The binder covers a face of antibiotic biosynthesis monooxygenase where helices lie beside β-strands, presenting a mix of aromatic side chains, charged groups and exposed backbone. The binder is an antibody Fv, and its residues are numbered sequentially along each chain.

Target sequence: MQVSEKCRGFTQLIEFQINPQQQDALVAALSTQSERLAEGHDGFLSASVQVSEDGRRVLNYLQWQSRADGEAAFKFFEQRGEDFWTLIRAHQATVVTFGSFQVLQSFERSHDNALHCRLNG

Starting antibody: VH: EVQLVQSGAEVKKPGESLKISCKGSGYTFTKYLIGWVRQMPGKGLEWMGMIDPENSNIYYSEKFKVQVTISADKSISTAYLQWSSLKASDTAMYYCARLSGPKSLAFDYWGQGTLVTVSS VL: DIVMTQTPLSLSVTPGQPASISCRSSQSFEFEFLLRFLHWYLQKPGQSPQLLIYEVSKRFSGVPDRFSGSGSGTDFTLKISRVEAEDVGVYYCMQSMPGYSTFGQGTKVEIK

Predicted starting complex, target first:
Amino acid sequence: MQVSEKCRGFTQLIEFQINPQQQDALVAALSTQSERLAEGHDGFLSASVQVSEDGRRVLNYLQWQSRADGEAAFKFFEQRGEDFWTLIRAHQATVVTFGSFQVLQSFERSHDNALHCRLNG
Amino acid sequence: EVQLVQSGAEVKKPGESLKISCKGSGYTFTKYLIGWVRQMPGKGLEWMGMIDPENSNIYYSEKFKVQVTISADKSISTAYLQWSSLKASDTAMYYCARLSGPKSLAFDYWGQGTLVTVSS
Amino acid sequence: DIVMTQTPLSLSVTPGQPASISCRSSQSFEFEFLLRFLHWYLQKPGQSPQLLIYEVSKRFSGVPDRFSGSGSGTDFTLKISRVEAEDVGVYYCMQSMPGYSTFGQGTKVEIK
Repeated sequence: MQVSEKCRGFTQLIEFQINPQQQDALVAALSTQSERLAEGHDGFLSASVQVSEDGRRVLNYLQWQSRADGEAAFKFFEQRGEDFWTLIRAHQATVVTFGSFQVLQSFERSHDNALHCRLNG
Repeated sequence: EVQLVQSGAEVKKPGESLKISCKGSGYTFTKYLIGWVRQMPGKGLEWMGMIDPENSNIYYSEKFKVQVTISADKSISTAYLQWSSLKASDTAMYYCARLSGPKSLAFDYWGQGTLVTVSS
Repeated sequence: DIVMTQTPLSLSVTPGQPASISCRSSQSFEFEFLLRFLHWYLQKPGQSPQLLIYEVSKRFSGVPDRFSGSGSGTDFTLKISRVEAEDVGVYYCMQSMPGYSTFGQGTKVEIK
């Protein structure tokens, strides 16, 4: 396997403020969206849906092979009326932060306590 | 034609309550959010919050969250902005505006404004 | 919070000359679909604000083609190719990310 100098995904981070009463529904909706991305979009690498310890913020952490893959996926949802705004409005969430990042390196611990660079996510 | 018609100018004293209105016509009221925008004398525009008339979900600016109440009555296509106890610093022009559709989130139509004057 | 910073805050223009107004966001609009959340308004003296440009570069109905918008990332620009007397007023950029909106401080445009 060739270790690409492109051990570089594209990360999108979106953080929402939300009432705790609506947290479970938002998490479920984001999880459903991630499952559909995994089934239908080859450039999707991973998603991590996280909640703050006080239950008032939700973080949607997405990884893509490229920026173009992420944009194509969101365009796909937009064409079906399932776009970003529609999802946020349905759960009365407020965007606190969003950002896009080129992944330069990532490390994870394996069972052997070794750190590894993740080539495909 | 899309119109947002606001209630008339108000002159109030500190401590009094007030509820101003914004009536939408010429479109399906429940399909668009209504926002409220404050403009203090000689100052710029400040977003106060908005309401989805379909389900009564409300978004507030943190600055205004405890100062005003936003509501709507979809049966009469009307949104409201309300104070329980006015202060002199509430003297301003207040606009309502319609948030354009789910894909384009701009205020495409604006009310004429409601001037609120709070003085002793 | 997303802060929108306009420059200049005041602009005096000779009739028929171009004008350019900058709006800088504290947060980058990196995805194409996020550009739908950046807009421009004009408030003429004594009037309500009116939508001028939506989604960075799209002219609202009835807006003359001398108005144009551009930009990406954090930097956005409104241009008036030939300023006319009717263009006098205060220009605002606005971001409308889901859940809250933020206006720039405004740019007052005057004829000299």

All structures and binding changes here are computed rather than measured, and reflect how a structure prediction model rates each variant's interface. Each mutant is compared with the baseline, the best design up to that point.

## Mutant 1

Light-chain R36I/F37Y gives a predicted loss. In the starting design, light-chain R36 forms a salt bridge with target E78, while F37 has no steady partner. Isoleucine cannot keep that charge pair, which may explain the result, but the mutant's pose is uncertain and the two swaps cannot be separated.

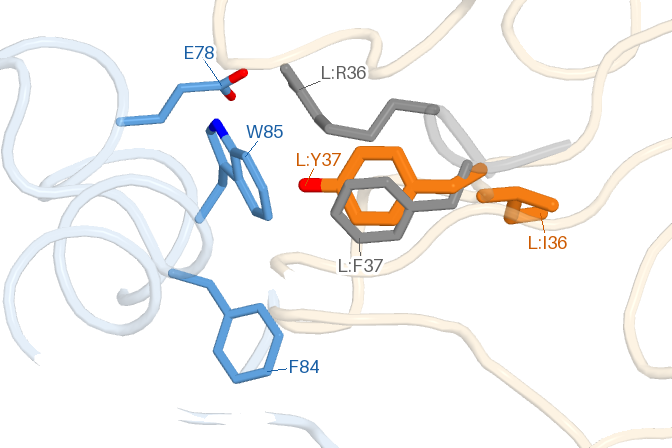
Light-chain R36I/F37Y laid onto the baseline pose near target E78, F84 and W85, with old side chains gray, new ones orange and target residues blue. The close-ups each come from a single predicted structure, whose polar contacts are dashed; only those that persist from model to model count as bonds in the text.

## Mutant 2

Heavy-chain P102K with light-chain F31Y is predicted to be neutral, so the baseline stands. Heavy-chain position 102 only grazes the target with either residue. Light-chain F31 rests against target F10, Q12 and E71; tyrosine keeps the latter two and exchanges F10 for S100, apparently an even trade.

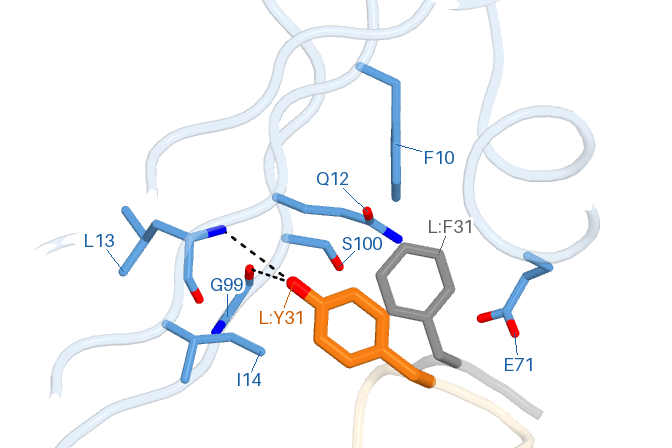
Light-chain F31Y among target F10, Q12, E71 and S100.

## Mutant 3

Light-chain F31M/F33H brings a large predicted gain and becomes the baseline. Methionine keeps the old ring's contacts with target F10, Q12 and E71 and adds G70. At light-chain 33, phenylalanine lies against target F74 and F84. Histidine instead sits against F74 and W85, hydrogen-bonds to Q12 and W85, and bonds to E71 through its own backbone.

A flexible side chain and a polar ring plausibly suit this partly aromatic, partly polar patch, though this mutant cannot divide the credit between them.

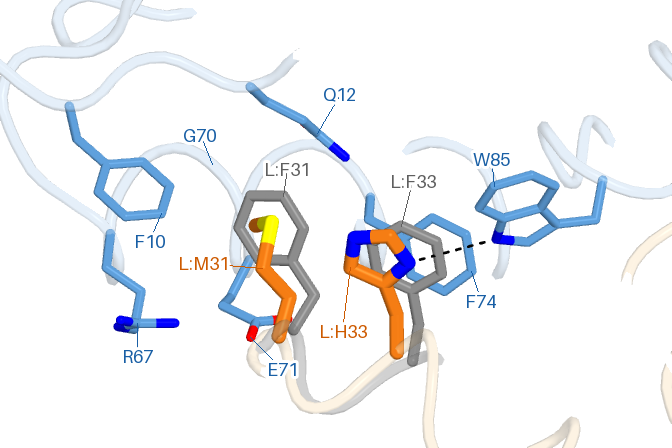
Light-chain F31M/F33H with target F10, Q12, G70, E71, F74 and W85.

## Mutant 4

Light-chain H33I is predicted to be deleterious. Isoleucine still touches target F74 and W85, but the hydrogen bonds to Q12, W85 and E71 disappear, and light-chain I2 and F29 lose contact with target F98. Hydrophobic packing alone seems unable to replace histidine.

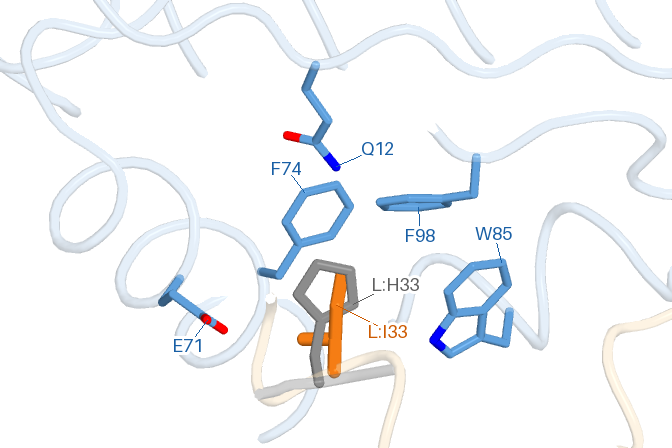
Light-chain H33I beside target Q12, E71, F74 and W85.

## Mutant 5

Pairing heavy-chain G101Y with light-chain M31H produces a large predicted loss. In the baseline, the glycine just brushes target R89, and the methionine nestles among target F10, Q12, G70 and E71. The mutant cannot be placed reliably, so crowding by tyrosine or a poor fit for histidine remains conjecture.

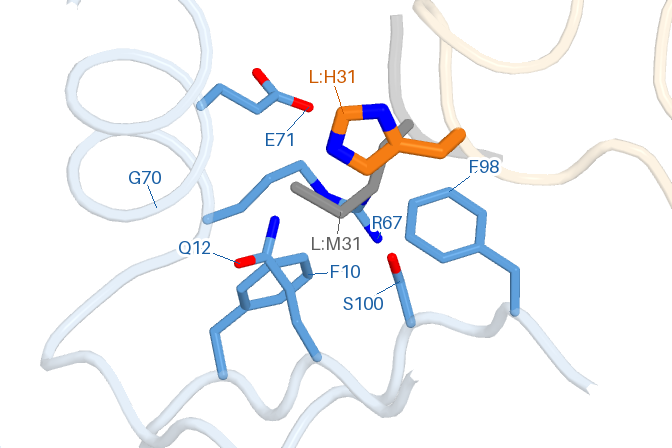
Light-chain M31H near target F10, Q12, G70 and E71.

## Mutant 6

Light-chain H33L/F37A is predicted to be strongly deleterious. Both original rings contact target W85 in the baseline. Leucine lacks histidine's polar atoms and alanine removes most of phenylalanine's bulk, so the hold on W85 probably suffers, although no dependable pose confirms this.

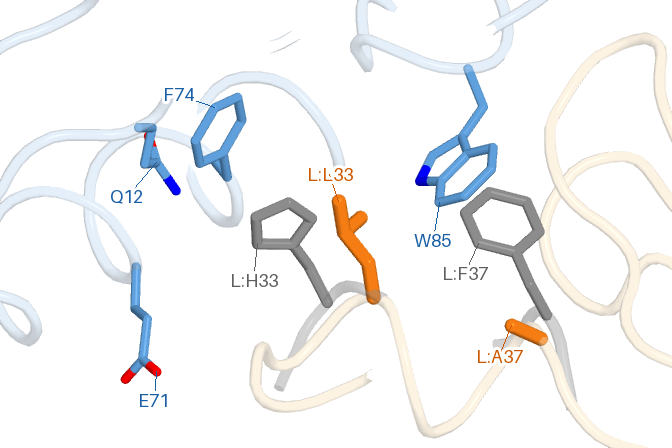
Light-chain H33L/F37A with target Q12, E71, F74 and W85.

## Mutant 7

Heavy-chain L33W with light-chain P98R leads to a large predicted loss. Beforehand, the leucine touches target R89, while the proline lies against target W85 and V95 and shares a backbone hydrogen bond with V95. A long, charged arginine may fit this nonpolar site poorly, but the new pose is unresolved and neither swap is isolated.

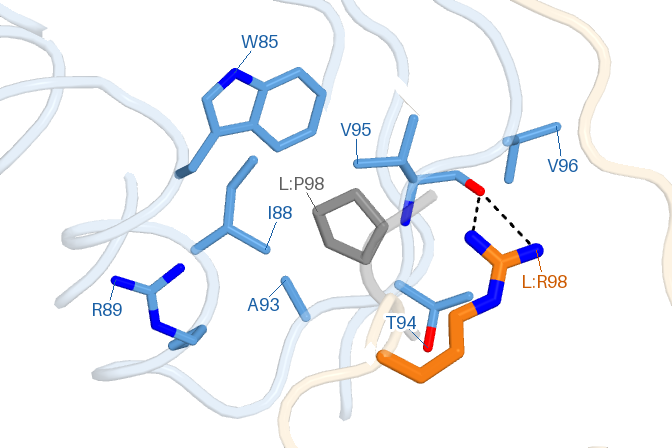
Light-chain P98R among target W85, I88, R89 and V95.

## Mutant 8

For light-chain F29I/L34I, the outcome is a large predicted loss. Both original residues lean on target F98, and the leucine also reaches target W85. Isoleucine is hydrophobic too, but branches closer to the backbone, so shape may matter here. The mutant's own contacts are too uncertain to interpret.

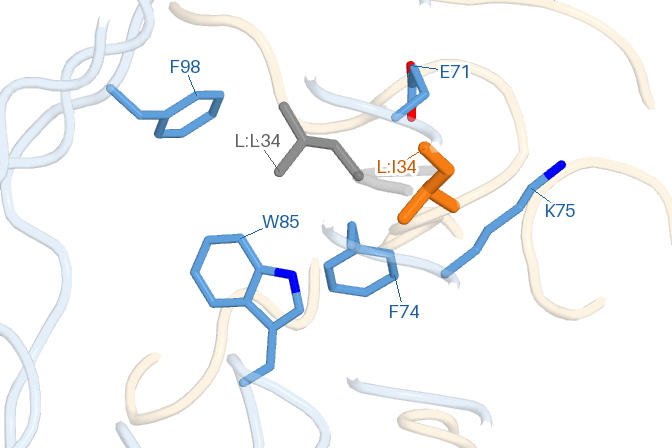
Light-chain L34I laid onto the baseline pose, near target F74, W85 and F98.

## Mutant 9

Heavy-chain I58Q with light-chain G99Q is predicted to be deleterious. Heavy-chain 58 has no steady contact in either model. Light-chain G99 skims target A93 and T94, whereas glutamine there presses against target R89 and T94. The contacts do not explain the loss.

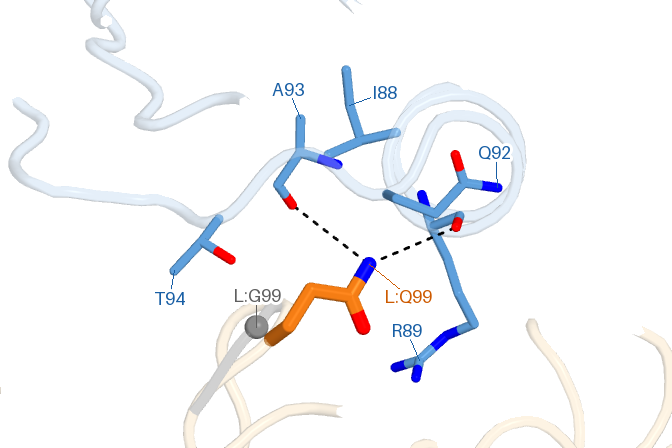
Light-chain G99Q beside target R89, A93 and T94.

## Mutant 10

Light-chain E30D/M97D yields a large predicted loss. Light-chain E30 hydrogen-bonds through its backbone to target R67, which aspartate could in principle also do. Light-chain M97 covers target W85, V95 and F98, an unwelcoming setting for a short, charged group. That makes M97D the likelier cause, though there is no trustworthy pose to check.

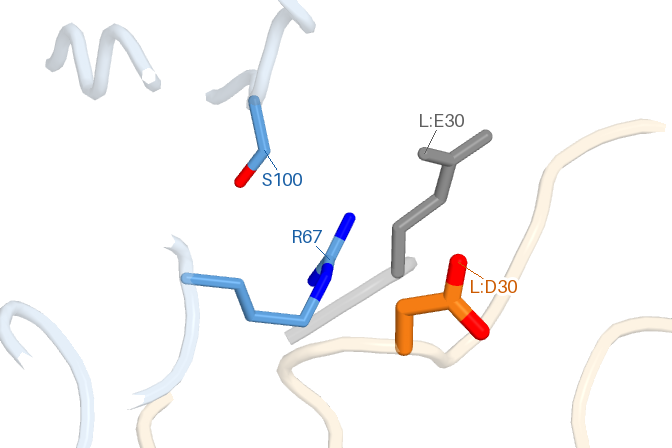
Light-chain E30D with target R67 and S100.

## Mutant 11

Light-chain Y100N is predicted to be beneficial and joins the baseline. Tyrosine only grazes target T94, while asparagine hydrogen-bonds to the backbone of target V95. Its short amide seems well matched to the exposed strand. Elsewhere, heavy-chain I58 gains a backbone hydrogen bond to target Q92, heavy-chain Y59 meets target R89, and light-chain E32 no longer sits close to the like-charged target E71.

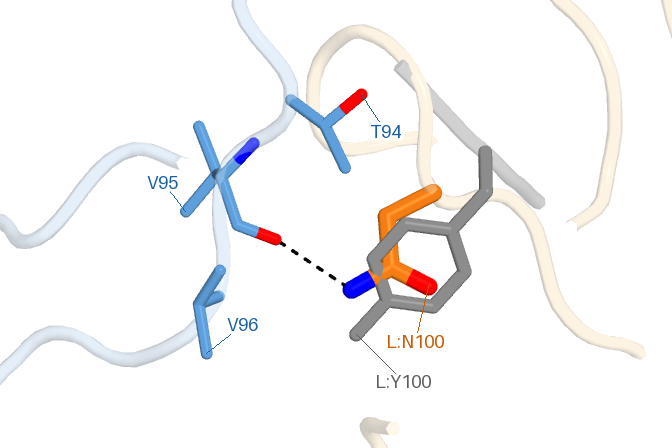
Light-chain Y100N alongside target T94, V95 and V96.

## Mutant 12

Light-chain H33L/M97L results in a predicted loss. Leucine at 33 keeps contact with target F74 and W85, with a backbone hydrogen bond to W85 replacing the one to E71. Leucine at 97 retains target V95 but loses W85 and F98, suggesting that methionine's reach is useful. Either swap could contribute.

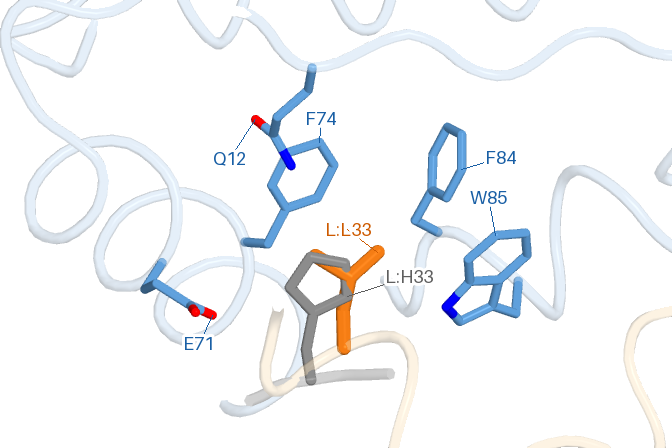
Light-chain H33L near target E71, F74 and W85.

## Mutant 13

Light-chain H33F, which restores the starting residue, is predicted to be deleterious. Phenylalanine contacts target Q12, F74 and W85 but lacks the backbone hydrogen bond to E71. Light-chain E32 again approaches that target glutamate, and heavy-chain K103 loses a salt bridge to target E78. Histidine thus appears to offer more than a ring, probably through its smaller size and polarity.

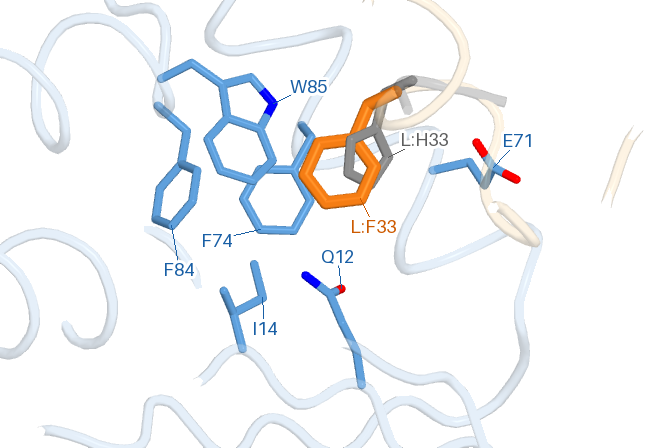
Light-chain H33F among target Q12, E71, F74 and W85.

## Mutant 14

With light-chain H33F/M97G comes a large predicted loss. Glycine removes the side chain that spans target W85, V95 and F98, and the complex has no reliable arrangement. Since H33F alone costs less, the missing methionine probably adds to the damage.

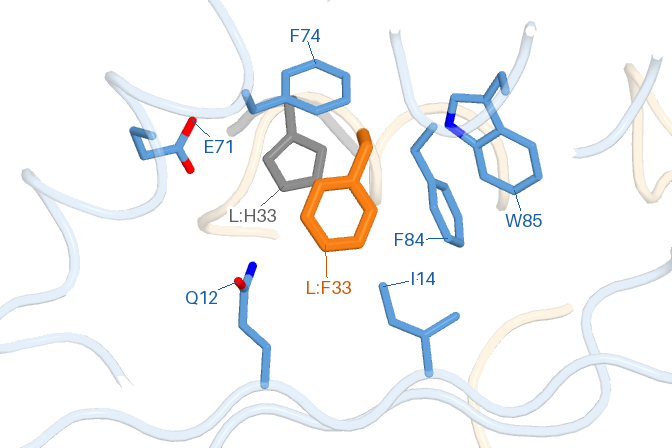
Light-chain H33F with target Q12, E71, F74, F84 and W85.

## Mutant 15

Heavy-chain L33W/L99D gives a predicted gain, and both swaps are carried forward. Heavy-chain L33 scarcely reaches target R89 in the preceding baseline, and L99 has no steady contact. Now tryptophan lies against R89 and aspartate forms a salt bridge with it. Heavy-chain Y59 moves its hydrogen bond from the backbone of target R89 to that of A93, and light-chain P98 picks up target I88.

An aromatic face and a negative charge both suit arginine, though their separate contributions are unknown. Tryptophan's fit here also points toward light-chain P98R as the trouble in mutant 7.

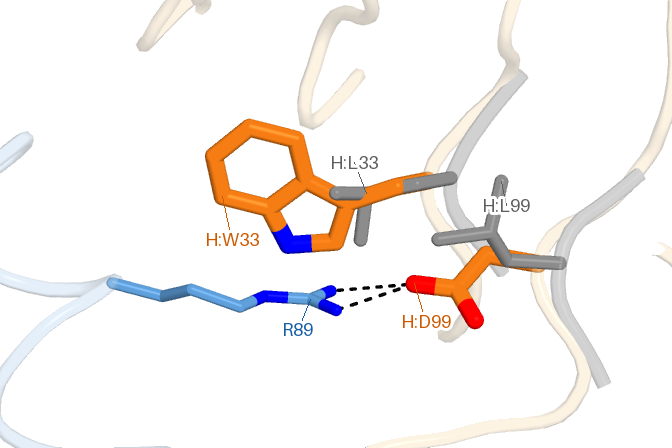
Heavy-chain L33W/L99D with target R89.

## Mutant 16

Light-chain P98L is predicted to be strongly deleterious. Leucine preserves contact with target W85, I88 and R89 and the backbone hydrogen bond with V95, but no longer packs against V95. Light-chain Q27 also loses its bond to the backbone of target V96. These changes seem modest for so large a loss; proline's rigidity may help hold the loop against the strand.

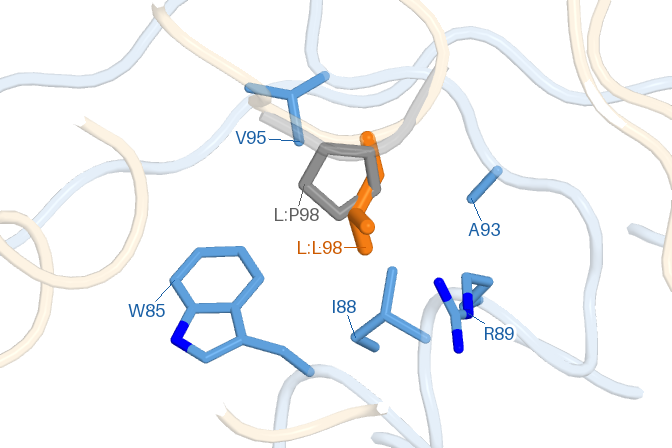
Light-chain P98L among target W85, I88, R89 and V95.

## Mutant 17

Heavy-chain L105R with light-chain G99A causes a large predicted loss. The leucine rests on target R89, whereas arginine finds no steady partner, perhaps because like charges repel. Alanine, like the glycine before it, only brushes the strand around target T94. The pose shifts, and heavy-chain Y59 and light-chain Q27 lose their hydrogen bonds to target A93 and V96, respectively. Either swap might drive that movement.

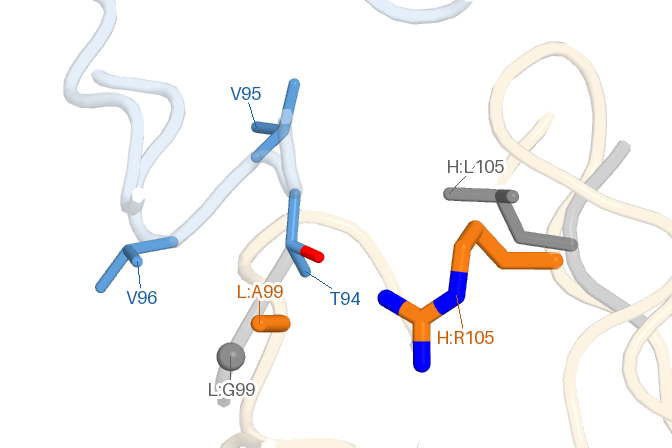
Light-chain G99A and heavy-chain L105R with target T94, V95 and V96, the baseline binder laid onto the new pose.

## The overall best design

The best design is mutant 15, which combines light-chain F31M/F33H/Y100N with heavy-chain L33W/L99D. It shows a large predicted gain over the start and has a confidently modelled interface.

Final antibody: VH: EVQLVQSGAEVKKPGESLKISCKGSGYTFTKYWIGWVRQMPGKGLEWMGMIDPENSNIYYSEKFKVQVTISADKSISTAYLQWSSLKASDTAMYYCARDSGPKSLAFDYWGQGTLVTVSS VL: DIVMTQTPLSLSVTPGQPASISCRSSQSFEMEHLLRFLHWYLQKPGQSPQLLIYEVSKRFSGVPDRFSGSGSGTDFTLKISRVEAEDVGVYYCMQSMPGNSTFGQGTKVEIK

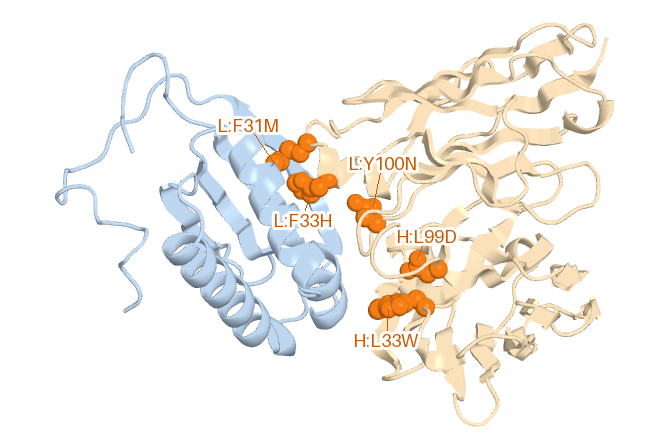
The whole final complex, with the target pale blue, the binder pale orange and side chains that differ from the start as orange spheres.

## What this target wants

The predictions favor a light chain that covers the target's hydrophobic F74, W85, V95 and F98. At light-chain 33, histidine is preferred to phenylalanine or isoleucine, apparently because it combines packing with hydrogen bonding near target E71. Light-chain 98 favors proline, and light-chain 100 favors a small amide that can bond to the strand backbone. Paired swaps give less direct support for flexible methionines at light-chain 31 and 97, and for keeping light-chain F29, L34, R36 and F37.

On the heavy chain, the predictions favor surrounding target R89 with an aromatic ring at 33, an acid at 99 and a leucine at 105, while positions 57 to 59 hold the target's Q92 and A93 loop.

They disfavor combinations that put charge at light-chain 97 or 98, trim side chains around target W85 and F98, add positive charge at heavy-chain 105, or enlarge the glycines at light-chain 99 and heavy-chain 101.